Reading the interface of a minibinder against a DUF6692 protein

The target is a DUF6692 domain-containing protein from Alphaproteobacteria.

Target sequence: MARGHRLVWTLAAGVLAACGERERPDDDLAAIHAPEVARLVSANEALAGANIPVLDPATMNDAEIRRVLGSGPHCSFRYTAEGKPVLAVLWKESGAAADGTVKLNGDLVALTGTAAEGKLTLTAGAVQMILTPDAPLGSPPARGDERREADLEFAVGDKLRVGYRGYYACPE

The binder is a helical miniprotein of 75 residues.

Starting sequence: MESFEEVLKRFYEALKEGVIFTNADIEVFGWSLENYLKEKGYMKLYRKLKSMSSDELKEFLRENAEKLVKKYVLQ

Computed backbone of the complex, before any changes:
Amino acid sequence: MARGHRLVWTLAAGVLAACGERERPDDDLAAIHAPEVARLVSANEALAGANIPVLDPATMNDAEIRRVLGSGPHCSFRYTAEGKPVLAVLWKESGAAADGTVKLNGDLVALTGTAAEGKLTLTAGAVQMILTPDAPLGSPPARGDERREADLEFAVGDKLRVGYRGYYACPE
Amino acid sequence: MESFEEVLKRFYEALKEGVIFTNADIEVFGWSLENYLKEKGYMKLYRKLKSMSSDELKEFLRENAEKLVKKYVLQ
């Protein structure tokens, strides 16, 4: 018992030191709620009660994108090079039309639209997203270290119009 | 290059002034914070923040910004 106690103590101390816990910056931080997969709703439902002047697309996880677009490959726009998608796009076979999804005010909204003149315009009710990649629209665009910068415009009727510079990528 | 302490201080002071952060703002701030944590070897917190959505990160920062400032800025 006493020998086993000392050995266990020693191993525990070694494990703590080996885990790189020297700073432990998160030891006293408050927990947050567990994430949920957002609901798919109409654009009108997503906008109801929203603070429109500061509304913008939120990041989506794979389960949320699959809920709207299915399990196939999809393209995405992200605010940062290594961030999560804030717009997901599933191109139709023609390459001239697409389905999309965005997360607004905590809810998923399905979008549809068409490509013309190097822009993809996706809409649902008052919601409009206009994606303009630097490279020509076409599937599949290059990925990897040939990162594709893009402009994204987000609008809610005539109440809001915001532009972003970010990254557009498709899987192979 | 702006340090993590400088970014965290500016974020905290904006929050005190009642600034409402968009998801785009939070993702850019989160990227800076994650890069700092990774560079300094705070890998447990790095992985935790990297797993968060923009909504989760907003909540995390609202709940913890004062503690983080006291720990890393006010020393």
């Amino acid at each position: 018992m006493a020998r086993g106690h000392r050995l266990v103590w020693t191993l525990a101390a070694g494990v703590l030191a080996a885990c790189g816990e020297r700073e432990r910056p998160d030891d006293d931080l408050a927990a947050i709620h567990a994430p949920e997969v957002a609901r798919l709703v109409s654009a009108n439902e997503a906008l109801a009660g929203a603070n429109i002047p500061v509304l913008d697309p939120a990041t989506m996880n794979d389960a949320e994108i699959r809920r709207v677009l299915g399990s196939g490959p999809h393209c995405s726009f992200r605010y940062t090079a290594e961030g999560k998608p804030v717009l997901a796009v599933l191109w139709k076979e023609s390459g001239a039309a697409a389905d999309g999804t965005v997360k607004l005010n905590g809810d998923l909204v399905a979008l549809t639209g068409t490509a013309a003149e190097g822009k993809l315009t996706l809409t649902a009710g008052a919601v409009q997203m206009i994606l303009t990649p630097d490279a020509p629209l076409g599937s599949p665009p290059a990925r990897g270290d040939e990162r594709r910068e893009a402009d994204l415009e987000f609008a809610v009727g005539d109440k809001l119009r915001v532009g972003y510079r970010g990254y557009y990528a498709c899987p192979e | 290059m702006e340090s993590f302490e400088e970014v965290l201080k500016r974020f905290y002071e904006a929050l005190k002034e009642g600034v409402i952060f968009t998801n785009a703002d939070i993702e850019v701030f989160g990227w800076s914070l994650e890069n700092y944590l990774k560079e300094k070897g705070y890998m447990k917190l790095y992985r935790k923040l990297k797993s968060m959505s923009s909504d989760e990160l907003k909540e995390f920062l609202r709940e913890n910004a004062e503690k983080l400032v006291k720990k890393y800025v006010l020393q």

The site consists mostly of target loops. A highly charged stretch from Arg22 to Asp28 leads into nonpolar Leu29, Ala30 and Ile32. Other loops supply Val54 to Thr59 and Tyr79 to Lys84, while strands add Lys103 and Tyr164.

All structures and binding effects here come from computational prediction, not from experiment. Substitutions are always in the binder, and each variant is compared with the parent sequence, meaning the best design so far.

Q: Glu56, in binder helix 4, rests against target Ile32 and Pro35. Is p.Glu56Ala positive, negative or null for predicted affinity?

A: Null, most likely, and the parent sequence stays. Alanine makes no lasting contact, and the binder adopts a different pose. The glutamate's packing seems dispensable, although the new pose may mask its loss.

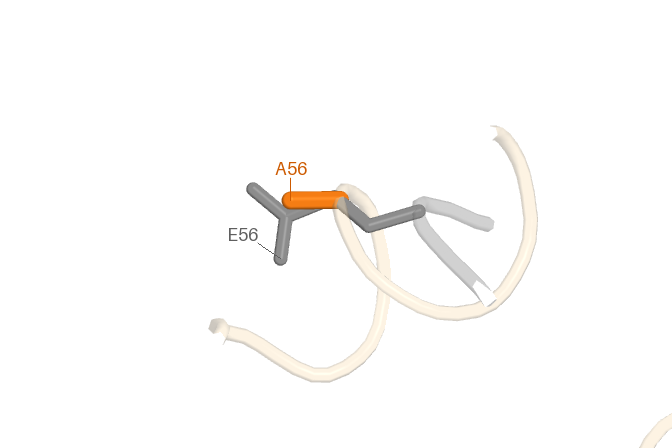
The p.Glu56Ala site, with the old side chain gray and the new one orange; target residues, blue in close-ups, are too distant to appear here. These views use one predicted model apiece and draw its polar contacts as dashes; a bond that most other predictions lack is treated as absent in the text.

Q: Lys50, in binder helix 3, forms a salt bridge with target Glu82, and its backbone hydrogen-bonds to target Lys84. Binder Leu68, in helix 4, has no regular target partner. Would p.Lys50Arg + p.Leu68Phe make the binder better?

A: Probably not; it looks worse and is set aside. Arginine keeps the backbone bond but trades the salt bridge for a hydrogen bond to the Glu82 backbone, and brings its positive charge near Lys84. The pose shifts, losing some packing on target Asp56 and Ile32. Poorer charge pairing may be responsible, but the phenylalanine, which also lacks a steady contact, could contribute.

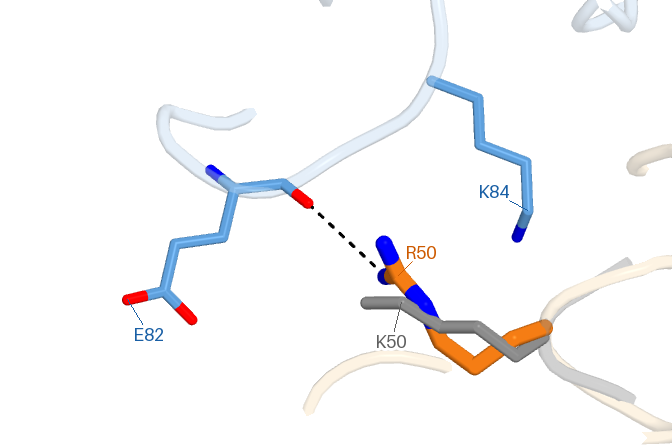
The p.Lys50Arg substitution beside target Glu82 and Lys84.

Q: Lys71, in binder helix 4, hydrogen-bonds to the backbone of target Arg24. Do you think p.Lys71Trp leaves the target bound more firmly?

A: No, about as firmly in the prediction, so lysine stays. Tryptophan lies against target Arg24 and Pro25, and that packing may roughly repay the lost hydrogen bond.

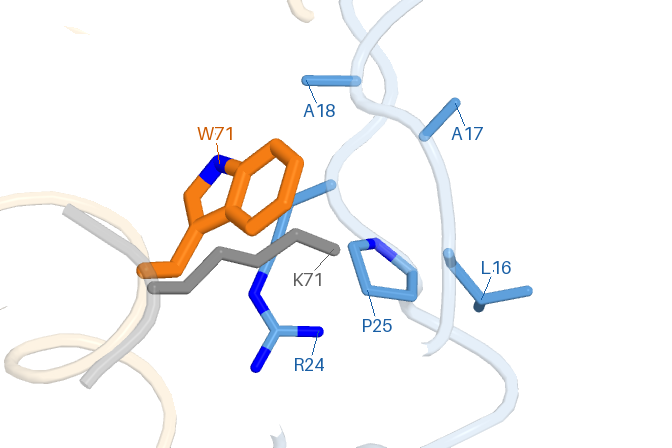
The p.Lys71Trp substitution with target residues including Arg24 and Pro25.

Q: Asp55, in binder helix 4, forms a salt bridge with target Lys103, while binder Lys71 still reaches the backbone of target Arg24. Does p.Asp55Glu + p.Lys71Arg bring about stronger binding?

A: Yes, stronger binding is predicted, and both substitutions enter the parent sequence. The longer Glu55 keeps the salt bridge and also touches target Ala58. Arg71 forms a salt bridge with target Asp28, plus hydrogen bonds to target Arg24 and the Pro25 backbone. Binder Thr22 gains packing against target Val54. Extra reach with unchanged charge plausibly helps, though neither substitution can be credited alone.

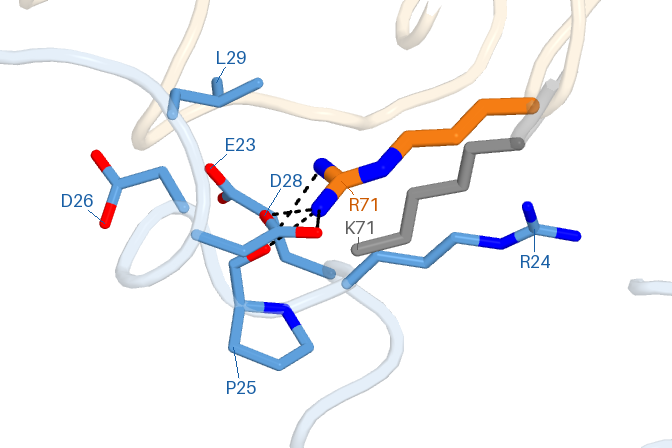
The p.Lys71Arg substitution with target Arg24, Pro25, Asp28 and their neighbours.

Q: Asn23, in binder helix 2, hydrogen-bonds to target Asp56 through both backbone and side chain, and sits against target Pro57 and Ala58. How would you rate p.Asn23Ile for predicted affinity: positive, negative or null?

A: Strongly negative, most likely, and it is dropped. The binder can no longer be placed reliably. Isoleucine has no side-chain hydrogen-bonding group and branches close to the backbone, which may fit this loop poorly.

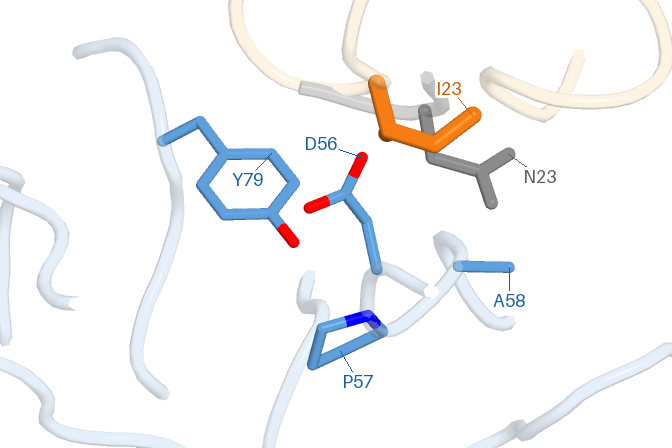
The p.Asn23Ile substitution with target Asp56, Pro57, Ala58 and Tyr79.

Q: Binder Glu56 still lies against target Ile32 and Pro35. Would p.Glu56Leu improve the binder?

A: Probably not; it looks far worse, and glutamate stays. Leucine only grazes target Ile32 and Ala34. The pose shifts, binder Lys50 loses its links to target Glu82 and Lys84, and binder Met52 leaves Ile32. Since alanine is tolerated in the earlier parent sequence, leucine's branched bulk is a likelier cause than the missing charge.

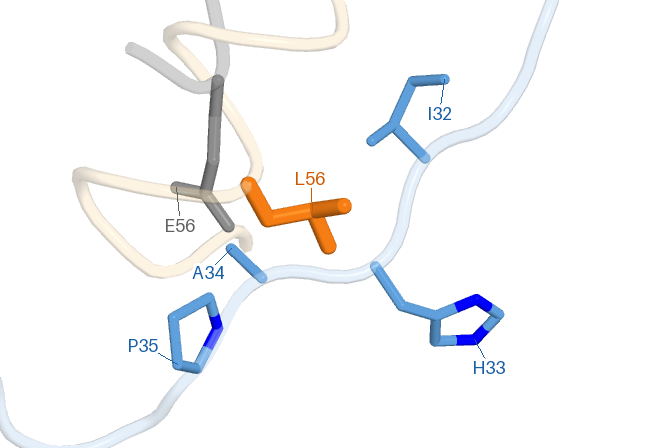
The p.Glu56Leu substitution beside target Ile32 to Pro35.

Q: Asn64, in binder helix 4, nestles against target Leu29 and Ala30 and hydrogen-bonds to the Ala30 backbone. In your view, does p.Asn64Ile leave the target held more firmly?

A: No, much less firmly as modelled, so it is not kept. No dependable pose emerges. Even among nonpolar side chains, a loop exposes polar backbone groups, and isoleucine probably leaves one without its partner.

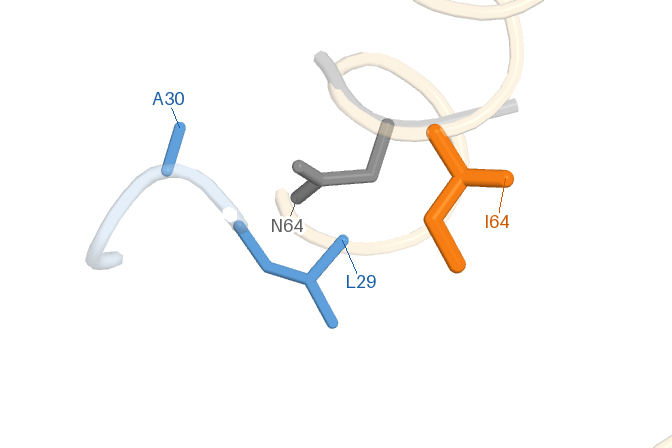
The p.Asn64Ile substitution with target Leu29 and Ala30.

Q: Ala24, in binder helix 2, touches target Tyr79 and Tyr164 and bonds through its backbone to target Asp56. Ser54, in binder helix 4, hydrogen-bonds to target Thr59 through backbone and side chain. Does p.Ala24Asn + p.Ser54Pro strengthen binding?

A: No, predicted binding weakens greatly, and the pair is discarded. The binder's placement becomes uncertain. Asparagine may crowd the tyrosines, while proline lacks both serine's hydroxyl and its backbone NH. Either could account for the loss.

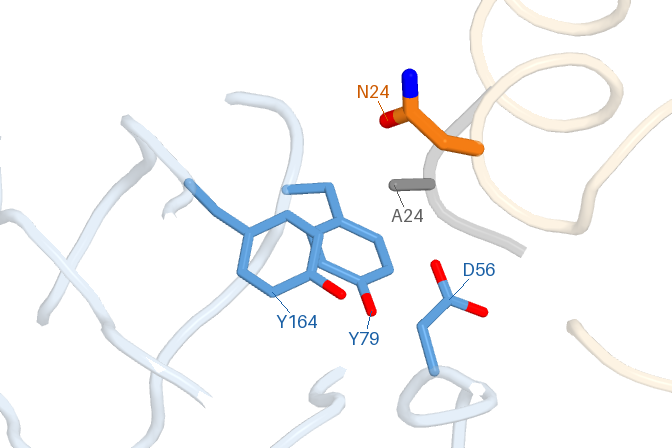
The p.Ala24Asn substitution with target Asp56, Tyr79 and Tyr164.

Q: Lys67, in binder helix 4, hydrogen-bonds to the backbone of target Asp28 and lies along target Leu29. Is p.Lys67Asp positive, negative or null for computed affinity?

A: Very negative, most likely, so lysine remains. The prediction settles on no trustworthy pose. Aspartate is probably too short to replace those contacts, and its charge may be repelled by this acidic part of the loop.

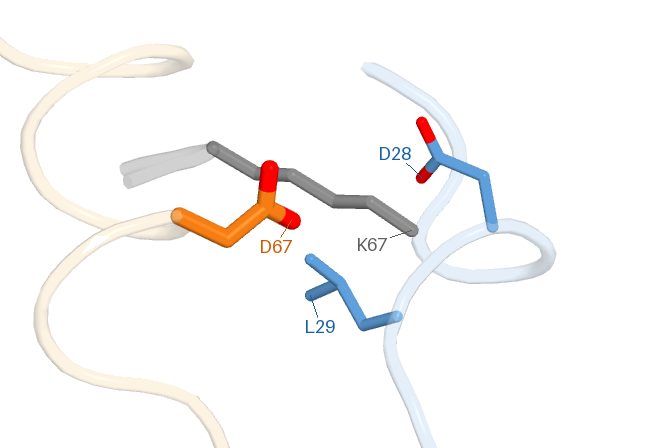
The p.Lys67Asp substitution beside target Asp28 and Leu29.

Q: Binder Lys50 pairs with the charge of target Glu82, bonds to that residue's backbone, and links through its own backbone to target Lys84. Would p.Lys50Tyr make a better binder?

A: Probably not; it looks much worse and is left behind. Tyrosine finds no stable target contact. The arginine variant also lacks the salt bridge, which suggests that this charge pair matters.

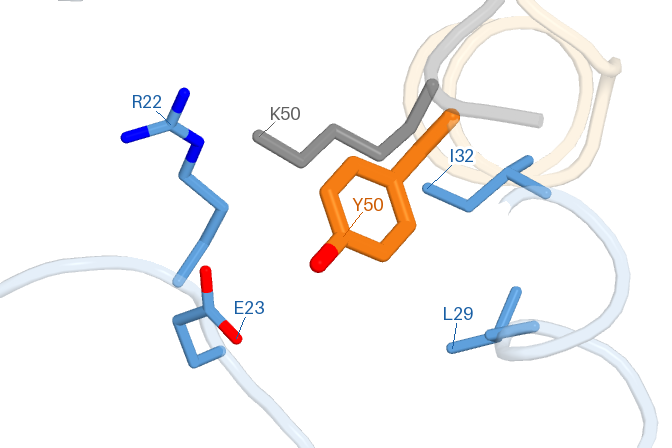
The p.Lys50Tyr substitution with target Arg22, Glu23, Leu29 and Ile32.

Q: Binder Asn23 retains its hydrogen bonds to target Asp56 and its packing against Pro57 and Ala58. Would you expect p.Asn23His to leave the target bound more firmly?

A: Yes, more firmly according to the prediction, and histidine joins the parent sequence. It keeps the backbone bond to Asp56 and fits against all three residues, giving up the side-chain hydrogen bonds. Elsewhere, binder Arg47 gains a salt bridge with target Glu21. Those hydrogen bonds thus appear replaceable, perhaps by a snugly fitting flat ring, which points to shape as isoleucine's problem.

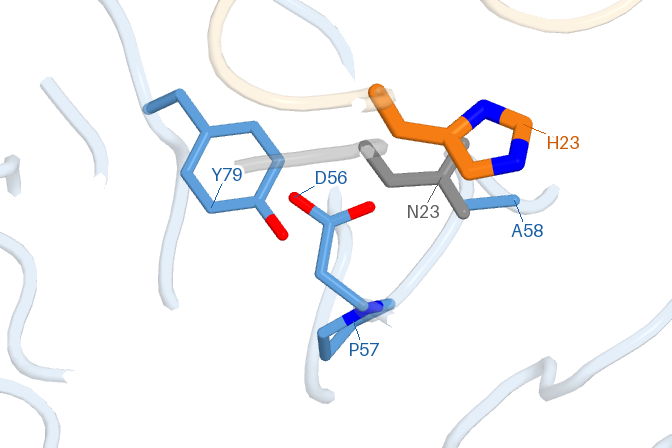
The p.Asn23His substitution with target Asp56, Pro57, Ala58 and Tyr79.

Q: Phe21, in a binder loop, has no persistent target contact, and binder Leu68 now just brushes target Leu29. Does p.Phe21Pro + p.Leu68Val give stronger binding than the parent sequence?

A: No, modelled binding weakens sharply, and neither is kept. There is no reliable pose, and the sparse contacts do not explain why. Proline might distort the loop leading into helix 2, or either substitution might disturb the binder's own packing.

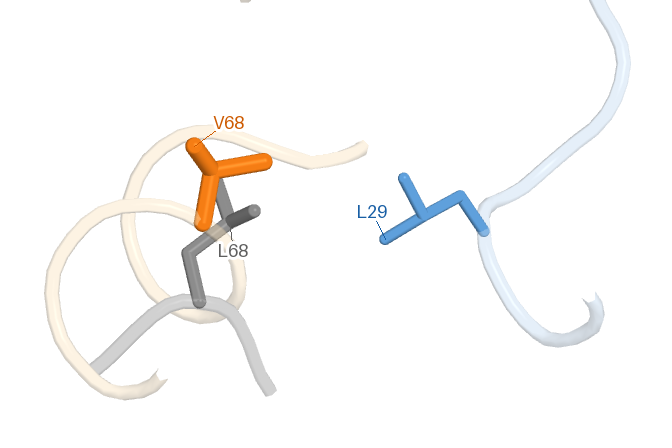
The p.Leu68Val substitution beside target Leu29.

Q: Ile20, in a binder loop, leans on target Val54. Would you rate p.Ile20Gln positive, negative or null for predicted affinity?

A: Null, most likely, so isoleucine stays. Glutamine hardly reaches Val54, while binder Lys44 gains a salt bridge with target Asp26. Either the nonpolar contact contributes little or the new bridge offsets its loss.

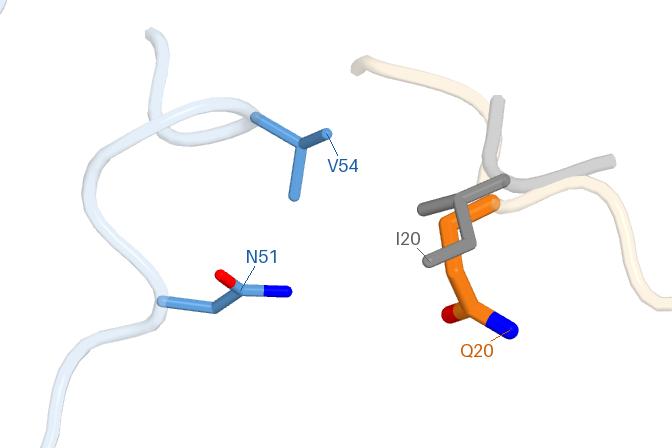
The p.Ile20Gln substitution with target Asn51 and Val54.

Q: Binder His23 sits against target Asp56, Pro57 and Ala58, with its backbone bonded to Asp56. Would p.His23Gln make the binder better?

A: Probably not; it looks far worse, and histidine is retained. No convincing pose is found, so polarity alone seems insufficient. Asparagine and histidine both carry a flat polar group just beyond the first side-chain carbon, whereas the more flexible glutamine may hold its amide too far out.

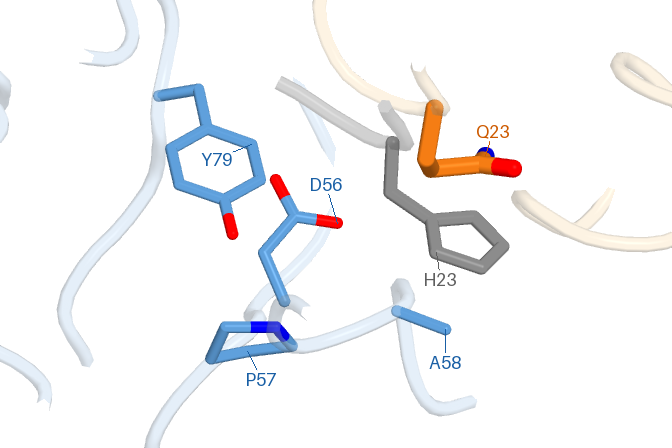
The p.His23Gln substitution with target Asp56, Pro57, Ala58 and Tyr79.

Q: Tyr42, in a binder loop, now rests on target Arg22 and Arg24 and hydrogen-bonds to the latter. Do you think p.Tyr42Gln leaves the target bound more firmly?

A: Yes, more firmly as computed, and it is carried forward. Glutamine hydrogen-bonds to the backbones of both arginines, so a slim amide may suit this loop better than an aromatic ring. Binder Lys48 gains a salt bridge with target Asp26, and binder Arg71 now touches target Leu29. In exchange, the bridge from binder Arg47 to target Glu21 disappears, as does the backbone bond from binder Met52 to target Lys84.

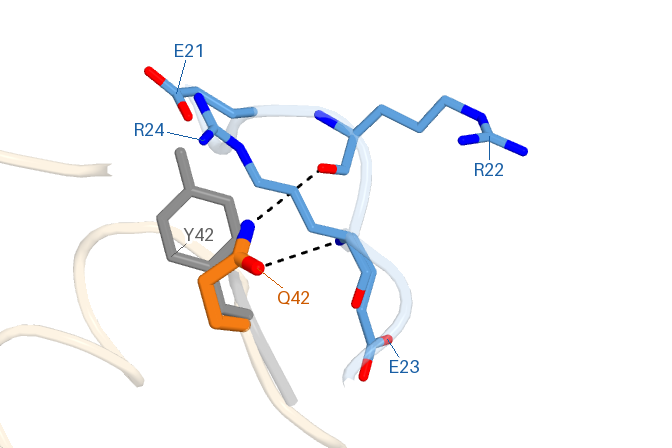
The p.Tyr42Gln substitution beside target Glu21 to Arg24.

The best design overall carries p.Asn23His + p.Tyr42Gln + p.Asp55Glu + p.Lys71Arg. It is predicted to be far better than the start, and its interface is modelled with confidence.

Final sequence: MESFEEVLKRFYEALKEGVIFTHADIEVFGWSLENYLKEKGQMKLYRKLKSMSSEELKEFLRENAEKLVKRYVLQ

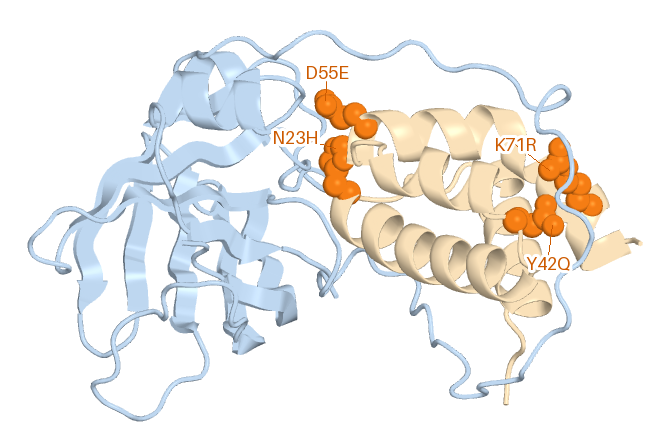
The final complex, with the target pale blue, the binder pale orange and the changed side chains as orange spheres.

Around target Asp56 to Thr59, the predictions favor a close fit, with histidine ahead of asparagine at binder position 23. Small Ala24 and hydrogen-bonding Ser54 in the binder also seem worth keeping, though they are tested only together.

Along target Arg22 to Ala30, they favor polar side chains that reach the loop's backbone: binder Gln42, Asn64, Lys67 and Arg71. Binder Met52 and Phe60, neither of them varied, provide nonpolar cover for target Ile32. The favored charge pairs join binder Lys50 to target Glu82, binder Glu55 to target Lys103, and binder Arg71 to target Asp28, with the gain from Glu55 and Arg71 shown only jointly.

The predictions argue against isoleucine or glutamine at binder position 23, tyrosine at 50, leucine at 56, isoleucine at 64 and aspartate at 67. Paired substitutions also advise caution with proline at 21 or 54, arginine at 50 and replacements at 68. Across this site, well-placed polar groups and matched charges are favored over added hydrophobic bulk.